# Stepwise mutation of a nanobody against an archaeal Toprim-domain protein

Target, a Toprim domain-containing protein from *Candidatus* Pacearchaeota (possibly one domain of it): MNEKLLKEMDNAKGYLIIVEGKKDKWALEQLGFRNIFVIHETGKSLGEKIEQIQQICSKKDKACILTDFDKKGKQMYLLLKSKLNESGVRMYNTLRNSLLKERISHIEGLYKYMEKQEEKNETRRNNS

Starting binder, a nanobody of 112 residues: EVQLVESGGGLVQAGGSLRLSCVASGITVRTSSLAWYRQPPGNERDWVATILGSRVFYADSVKGRFTVSRDNAKNTLYLQMNSLEPEDTATYYCWDPRNKIWGQGTLVTVSS

Folding the sequences together gives this model.
């Protein structure tokens, strides 16, 4: 198992996690993430969403942006990062960078990545 | 066809213990990722725990009190609940995220 990734996940659980959709939220909840903001679930403008995130993070919390790694998700990441930095929200980027290195293309895929890692470990134990 | 059937719920005094069972068919519990959720009366369904291979993730509210385990011979997932509190009162559900199947639920009532 990737011990570094697991530690980075544990560190992120104390922060506000920003995802695109409800499926991303459900995947992360099953891994123990709890403070999750879903960008596409509201009918509010981007500016209103930034204000909501700023209020949540005003008590020295950091934000961790976990939008998907396709073209649209990367564009959303850059936009959110810029706007949140302008609003004084501190960022935790370590987990996102590690997901990129592991070639996880979608945040829902983190759950599937973890599932596959455990299946390999289980098979190895049974065959050894 | 995947099916999940929960059982073991009931009325218990605060501080007591219960063990919930989730019997699976159509999947193999030994190799499956499964989760426990609960729905308190009048509230949304809340995540309780996920078993993923040999790892178990727990909600903070249940850590140290609840334990998830498997009985591979019976193709069953368990939720051992200790030190129960009235706030644990809920209908408890087994969830298979791969196949997107819920069980029917089993009611746990914790009285003071």
């Amino acid at each position: 198992m990737n011990e570094k990734l697991l530690k980075e996940m544990d560190n992120a659980k104390g922060y506000l996690i920003i995802v695109e959709g409800k499926k991303d939220k459900w995947a992360l909840e099953q891994l123990g993430f709890r403070n999750i903001f879903v960008i596409h679930e509201t009918g509010k403008s981007l500016g209103e969403k930034i204000e909501q995130i700023q209020q949540i993070c005003s008590k020295k919390d950091k934000a961790c942006i976990l939008t998907d790694f396709d073209k649209k998700g990367k564009q959303m990441y850059l936009l959110l990062k810029s706007k949140l930095n302008e609003s004084g929200v501190r960022m935790y980027n370590t987990l996102r960078n590690s997901l990129l290195k592991e070639r996880i293309s979608h945040i829902e895929g983190l759950y599937k990545y973890m599932e596959k890692q455990e299946e390999k470990n289980e098979t190895r134990r049974n065959n050894s | 066809e995947v099916q999940l059937v929960e059982s073991g719920g009931g009325l218990v005094q605060a501080g007591g213990s219960l063990r919930l069972s989730c019997v699976a068919s159509g999947i193999t519990v030994r190799t499956s990722s499964l989760a426990w959720y609960r729905q308190p009366p009048g509230n949304e369904r809340d995540w309780v725990a996920t078993i993923l291979g040999s790892r178990v993730f727990y909600a903070d509210s249940v850590k140290g009190r609840f334990t998830v385990s498997r009985d591979n011979a019976k193709n069953t997932l368990y939720l051992q609940m200790n030190s129960l509190e009235p706030e644990d009162t809920a209908t408890y559900y087994c969830w298979d995220p791969r196949n997107k199947i819920w069980g029917q639920g089993t009611l746990v009532t914790v009285s003071s």

Every structure and outcome below was computed, not measured: the verdicts are predictions of binding that rest on a model's own confidence in the interface. Whether any of these designs binds in reality is unknown. Residues are numbered sequentially along each chain as shown, not by an antibody scheme.

## The site

The target offered the binder a mixed surface. Its helical residues between Y111 and R125 included a row of acids, E115, E118 and E122, beside the greasier Y111 and M114. Nearby lay L6, W26, Q30 and L31, with M1, G32 and R34 in loops.

The starting nanobody met this surface with all three CDRs and part of its framework. In CDR1, R30 formed a salt bridge with the target's E122, and S33 hydrogen-bonded to E115. In CDR2, T50 sat against Q30, L52 lay across Y111, M114, E115 and E118, S54 hydrogen-bonded to E118, R55 paired with E118, and F57 rested on L31 and M114. In CDR3, W95 hydrogen-bonded to Q30, P97 covered Q30 and Y111, and R98 paired with E115. Framework W47 lay against E29, Q30 and G32.

Each step below was tried on the incumbent, the best design so far.

## Step 1: P97D

P97D, in CDR3, was predicted to leave the binder's hold on the target looser than the incumbent's, so the starting design stayed in place. P97 had rested on the target's Q30 and Y111, whereas the model could not place D97 with confidence. A likely reason is that a charged side chain is a poor substitute for a nonpolar one in a packing role.

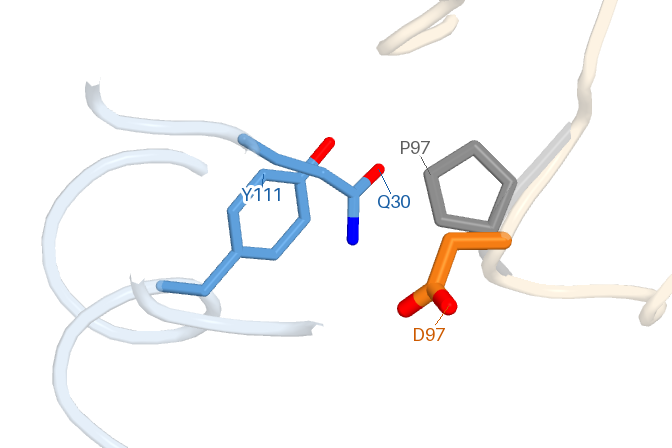
P97D laid onto the earlier design's pose, near target residues Q30 and Y111, with the old side chain in gray, the new one in orange and the target in blue. Only one of the repeated predictions is pictured each time, with dashes for its possible hydrogen bonds; some don't hold up in repeat predictions, and the text doesn't count them.

## Step 2: R30W

Were the binder to take on R30W, in CDR1, the predicted result would be a loss of binding, and the incumbent was kept. R30 had formed a salt bridge with the target's E122. Tryptophan carries no charge, so it could not replace that pairing, which probably accounts for the drop. Its own position was left uncertain.

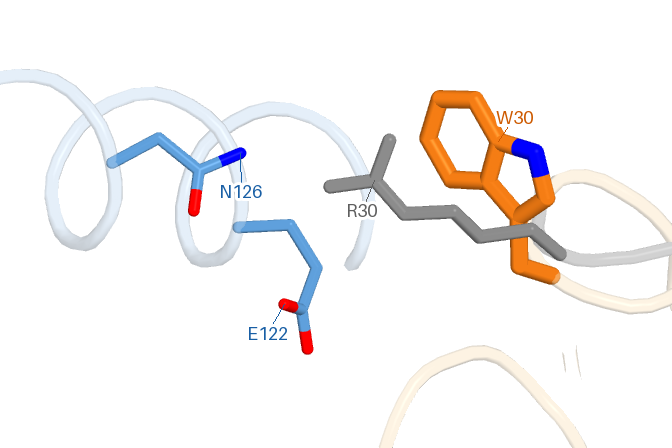
R30W in CDR1, with target residues E122 and N126.

## Step 3: S54R

Following S54R, in CDR2, the target was predicted to be bound about as well as by the incumbent, which was not replaced. S54 had hydrogen-bonded to the target's E118 through both its backbone and its side chain. R54 kept only the backbone bond. It also lay against R125, and two positive charges so close together probably offset whatever the larger side chain gained by contact.

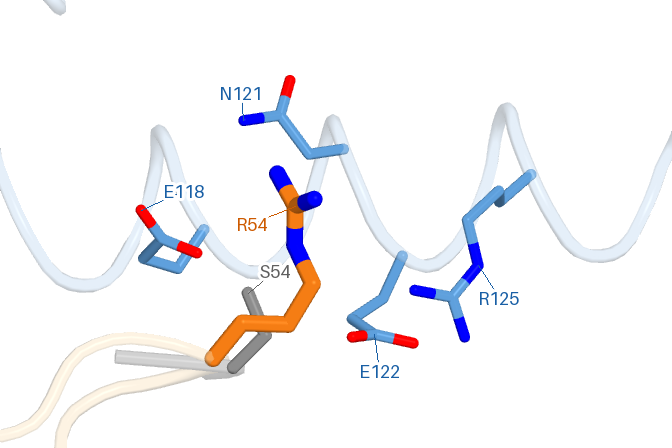
S54R in CDR2, with target residues E118, N121, E122 and R125.

## Step 4: L52D

L52D, in CDR2, was predicted to leave the hold on the target looser than before, and the incumbent stood. L52 had covered the target's Y111, M114, E115 and E118. D52 had no reliable placement. The new negative charge would face two glutamates while giving up a greasy surface, which is a plausible reason for the loss.

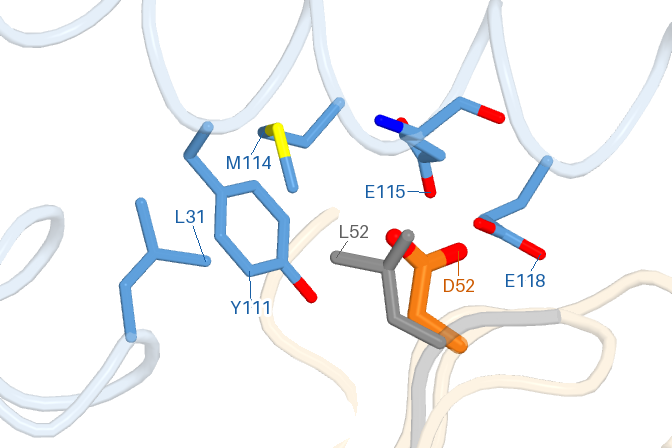
L52D laid onto the earlier design's pose, with target residues L31, Y111, M114, E115 and E118.

## Step 5: T50D/P97S

Were the binder to take on T50D and P97S together, the predicted result would be a loss of binding, and neither was carried forward. T50, in CDR2, had hydrogen-bonded to the backbone of the target's Q30 and lain against that residue; P97 had covered Q30 and Y111. Neither replacement was placed with confidence. Both mutations swapped out side chains that had been touching Q30, but the pair cannot show which one did the harm.

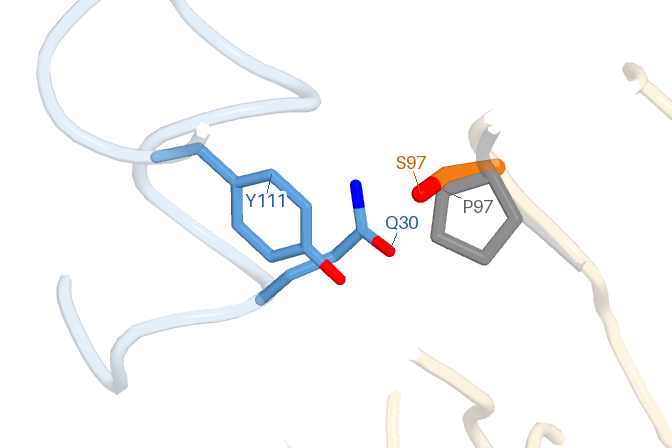
The P97S half of T50D/P97S laid onto the earlier design's pose, with target residues Q30 and Y111.

## Step 6: S33P/P97R

Following S33P and P97R, the target was predicted to be bound about as well as by the incumbent, so the starting design remained. P33 still touched the target's Y111 and E115 but lost the hydrogen bond that S33 had made to E115. R97 kept Q30 and Y111, reached A27, and formed a salt bridge with E108. Elsewhere, L52 let go of E118. The new charge pairing may have paid for the losses, though the two mutations were never separated.

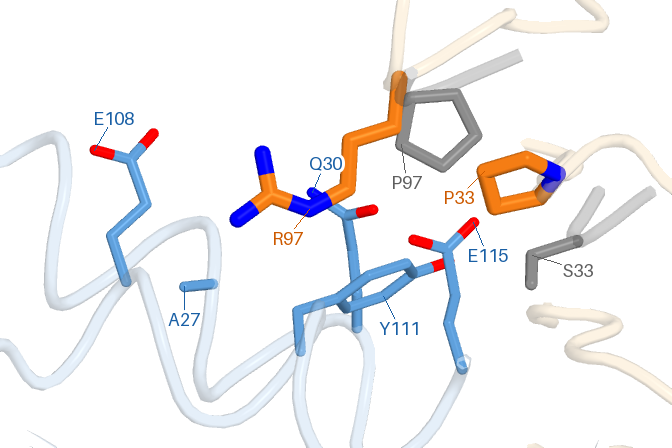
S33P and P97R, with target residues A27, Q30, E108, Y111 and E115.

## Step 7: T50I/L52I

T50I and L52I, both in CDR2, were together predicted to leave the binder's hold on the target tighter, and the pair became the new incumbent. I50 gave up the hydrogen bond to Q30's backbone and made only slight contact with Q30 and Y111. I52 kept Y111, E115 and E118 but not M114.

Other binder residues shifted too. W47 gained a hydrogen bond to Q30's backbone, K63 a salt bridge with D10, and P97 a contact with W26, while S33, W47 and F57 each lost some packing. The gain may owe more to these shifts than to the new side chains themselves, and credit cannot be divided between the two mutations.

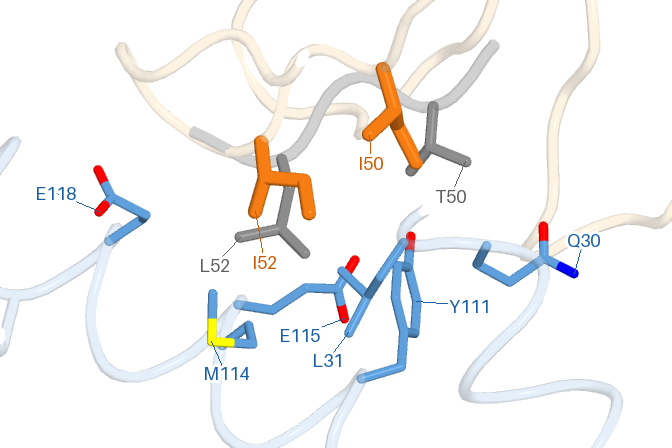
T50I and L52I in CDR2, with target residues Q30, L31, Y111, M114, E115 and E118.

## Step 8: F57I

Were the binder to take on F57I, in CDR2, the predicted result would be an improvement in binding, and it was carried forward. F57 had by now been touching the target's L6 and M114; I57 kept only L6. In exchange, the neighboring I52 regained M114, and K100 in CDR3 came to rest on W26. A smaller nonpolar side chain perhaps let the surrounding residues settle closer.

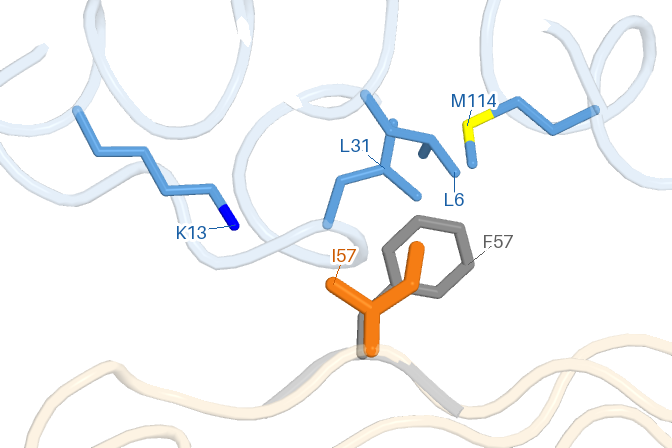
F57I in CDR2, with target residues L6, K13, L31 and M114.

## Step 9: P97I

Following P97I, the target was predicted to be bound far worse than by the incumbent, which was retained. P97 had been touching the target's W26, Q30 and Y111, and I97 found no dependable position. Isoleucine is nonpolar too, so lost greasiness cannot be the explanation, and the contacts do not supply another.

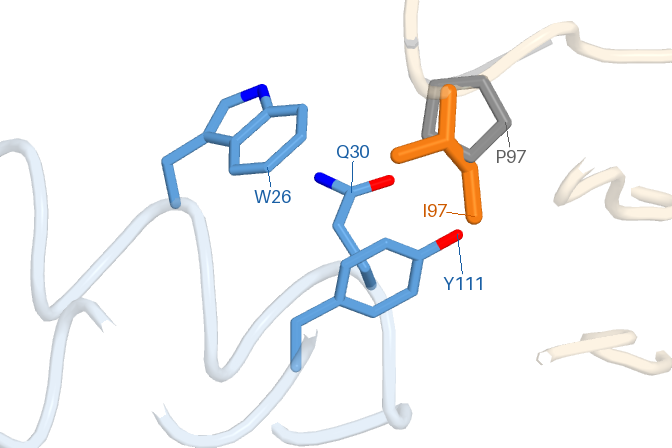
P97I laid onto the earlier design's pose, with target residues W26, Q30 and Y111.

## Step 10: I57Y

I57Y was predicted to leave the hold on the target far looser, so I57 stayed. I57 had rested on the target's L6, while Y57 was not confidently placed. Phenylalanine had been tolerated here in the starting design, so aromatic bulk alone is an incomplete explanation; tyrosine's added polar group in a greasy spot may have contributed.

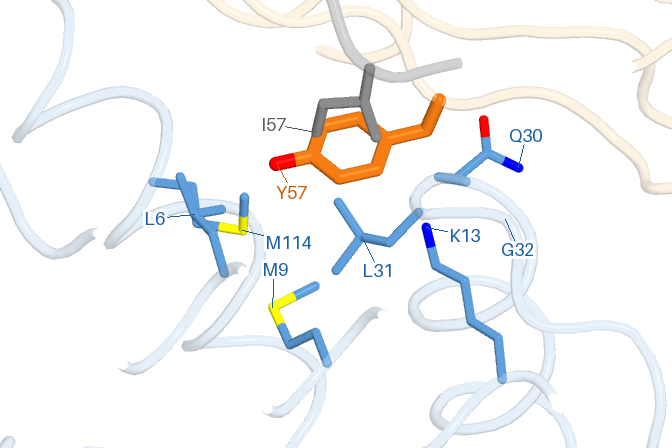
I57Y in CDR2, with target residues L6, M9, K13, Q30, L31, G32 and M114.

## Step 11: I57L

Were the binder to take on I57L, the predicted result would be an improvement in binding, and L57 joined the incumbent. The side chain exchanged its contact with the target's L6 for one with M114. Isoleucine and leucine are alike in size and greasiness, so the difference probably lies in shape, with leucine better able to meet M114.

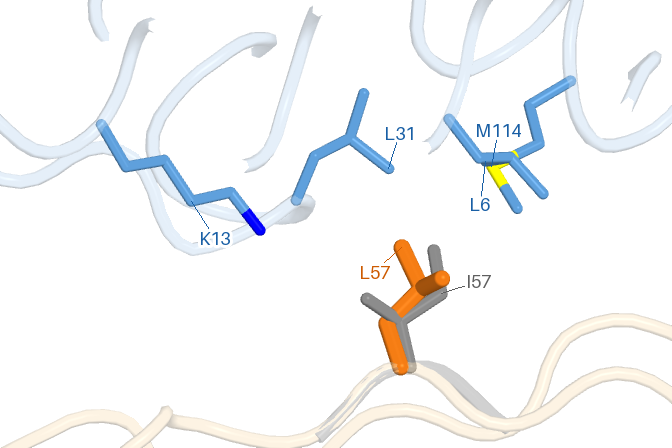
I57L in CDR2, with target residues L6, K13, L31 and M114.

## Step 12: I52V

Following I52V, the target was predicted to be bound worse than by the incumbent, and I52 was kept. I52 had covered the target's Y111, M114, E115 and E118; V52 held only M114 and E115. L57 gained L31, but I50 lost Y111, and R55 lost its salt bridge with E118. Valine is shorter by one carbon, which probably left it unable to cover the same surface.

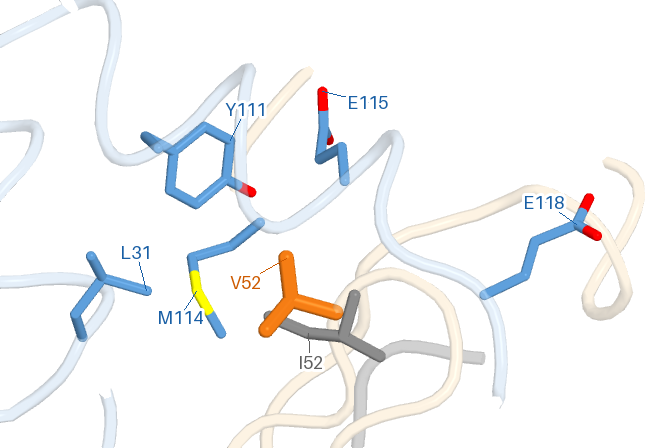
I52V in CDR2, with target residues L31, Y111, M114, E115 and E118.

## Step 13: P97Y

P97Y was predicted to leave the binder's hold on the target far looser, and the incumbent did not change. P97 had touched the target's W26, Q30 and Y111; Y97 was given no trustworthy position. Tyrosine is much bulkier and may not fit, but the smaller replacements tried here had not helped either, so size is at best part of the answer.

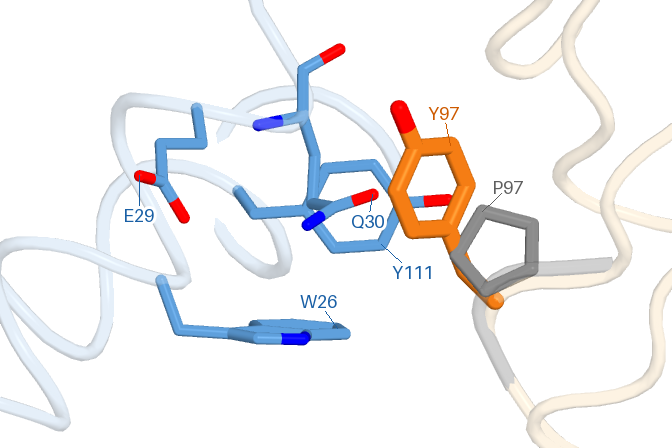
P97Y laid onto the earlier design's pose, with target residues W26, E29, Q30 and Y111.

## Step 14: S33R/I52D

Were the binder to take on S33R and I52D together, the predicted result would be a large loss of binding, and both were dropped. S33 had hydrogen-bonded to the target's E115, and I52 had covered Y111, M114, E115 and E118. Neither newcomer was placed with confidence. Aspartate at 52 again set a negative charge near glutamates, a likely contributor, but this pair alone cannot assign the blame.

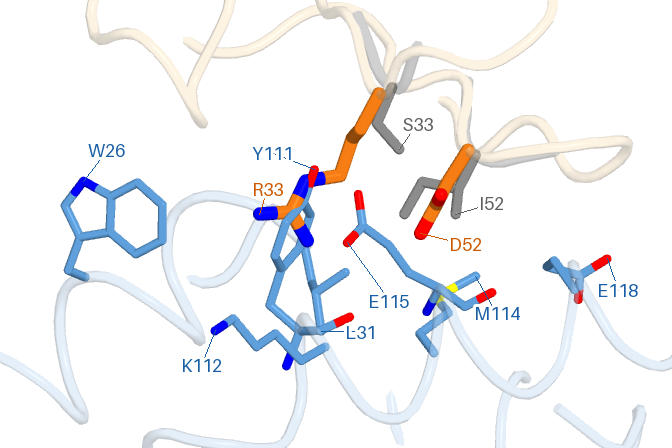
S33R and I52D laid onto the earlier design's pose, with target residues W26, L31, Y111, K112, M114, E115 and E118.

## Step 15: S33G

Following S33G, the target was predicted to be bound far worse than by the incumbent, so S33 remained. Glycine has no side chain to replace serine's hydrogen bond to the target's E115, and G33 made no lasting contact. R98 did gain a salt bridge with E115, and L57 touched L31, but I50 and P97 both came away from Y111. The lost hydrogen bond probably mattered, though it may not explain so large a drop.

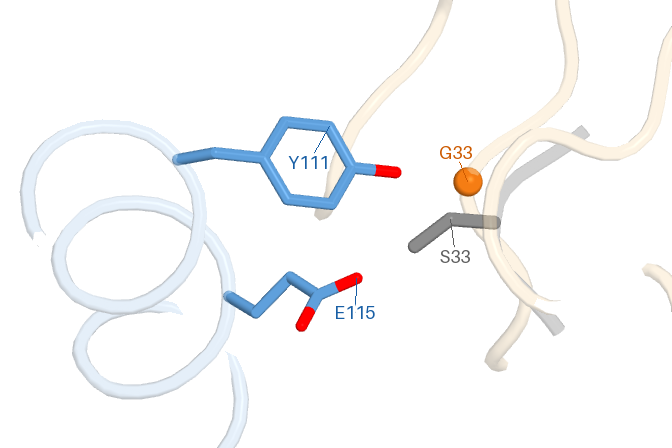
S33G in CDR1, with target residues Y111 and E115.

## Step 16: I52M

I52M was predicted to leave the hold on the target about as it was, so the incumbent was not replaced. M52 kept the target's Y111 and E118 and added L31, but lost M114 and E115; L57 also lost M114. Methionine is nonpolar and long enough to cover much of the same ground, which may be why the exchange came out even.

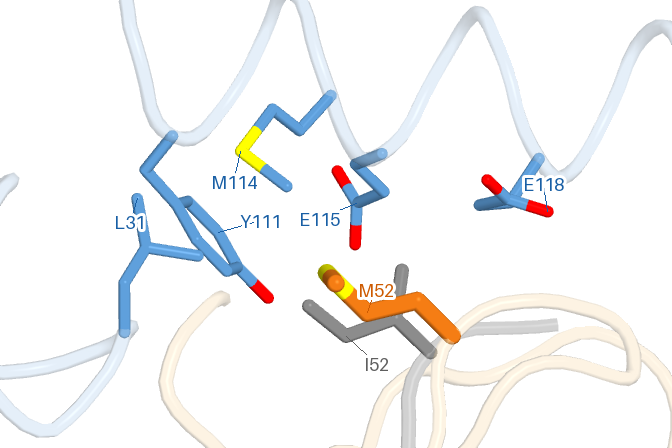
I52M in CDR2, with target residues L31, Y111, M114, E115 and E118.

## Step 17: L57S

Were the binder to take on L57S, the predicted result would be a large loss of binding, and L57 was kept. L57 had rested on the target's M114, and S57 had no confident placement. Serine is small and polar, so it probably could not fill the greasy contact that leucine had made.

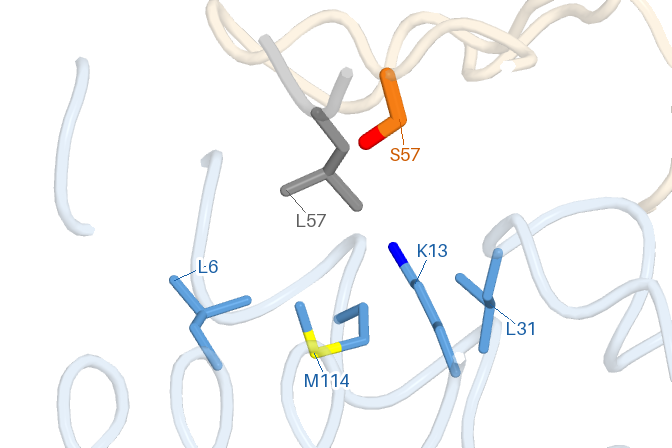
L57S in CDR2, with target residues L6, K13, L31 and M114.

## Step 18: S33R

Following S33R, the target was predicted to be bound far worse than by the incumbent, which stood. S33 had hydrogen-bonded to the target's E115, but R33 could not be placed reliably. Arginine's charge should have suited a glutamate, so its much greater bulk is the likelier problem. This mutation alone was enough for a large predicted loss.

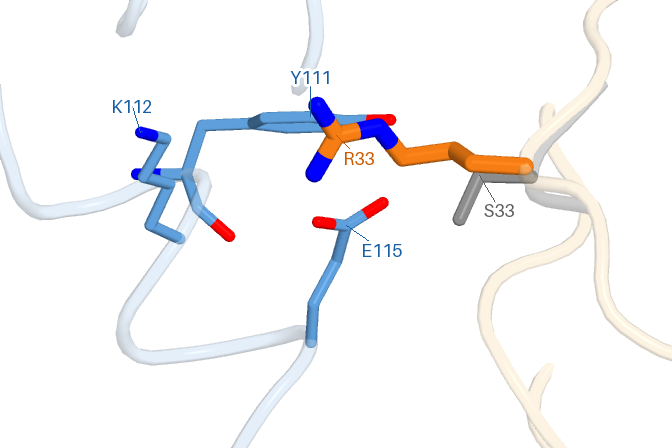
S33R laid onto the earlier design's pose, with target residues Y111, K112 and E115.

## The best design

The overall best was the design from step 11, which carried T50I, L52I and F57L relative to the start. It was predicted to bind far better than the starting nanobody, with a confidently modelled interface.

Final binder: EVQLVESGGGLVQAGGSLRLSCVASGITVRTSSLAWYRQPPGNERDWVAIIIGSRVLYADSVKGRFTVSRDNAKNTLYLQMNSLEPEDTATYYCWDPRNKIWGQGTLVTVSS

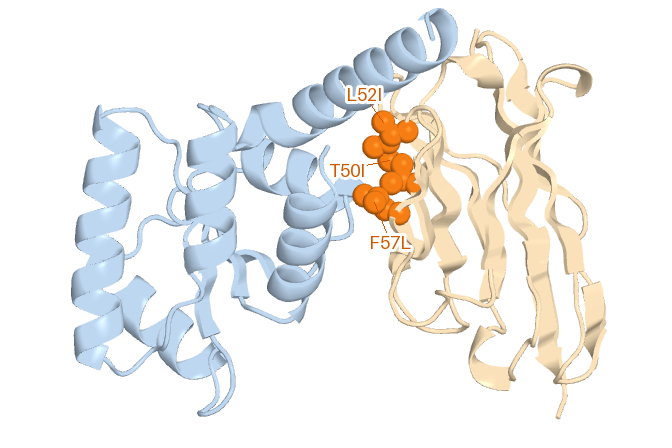
The whole final complex, with the target in pale blue, the binder in pale orange, and the side chains that differ from the start as orange spheres.

## What this target wants from a binder

The predictions favor a greasy CDR2 center framed by charge pairs. Position 52 needs a nonpolar side chain long enough to span Y111, M114 and E118: isoleucine served, methionine matched it, valine fell short, and aspartate did badly both alone and in a pair. Position 57 wants a mid-sized aliphatic residue near M114 and L6. Leucine was favored over isoleucine, and isoleucine over phenylalanine, while tyrosine and serine were strongly disfavored. At position 50, isoleucine was accepted alongside L52I, but its own share of that gain is unknown.

Position 33 favors a small side chain that can hydrogen-bond to E115. Glycine and arginine each cost a great deal, while proline was tolerated only in company with P97R. Proline is the safest choice at 97: aspartate, isoleucine and tyrosine all lost ground, serine did so alongside T50D, and arginine broke even only as part of a pair. Why proline does so well there remains unclear.

Around this center, positive charges suit the target's acids. R30 faces E122, and its replacement by tryptophan was unfavorable. In the final model R55 pairs with E3 and E118, and K63 with D10, though neither was varied. W47 and W95, both bonded to Q30, were also left untested, so keeping them is a precaution, not a demonstrated need. The things to avoid are negative charge beside E115 and E118, polar groups at 57, and added positive charge near R125, where arginine at 54 brought no predicted benefit.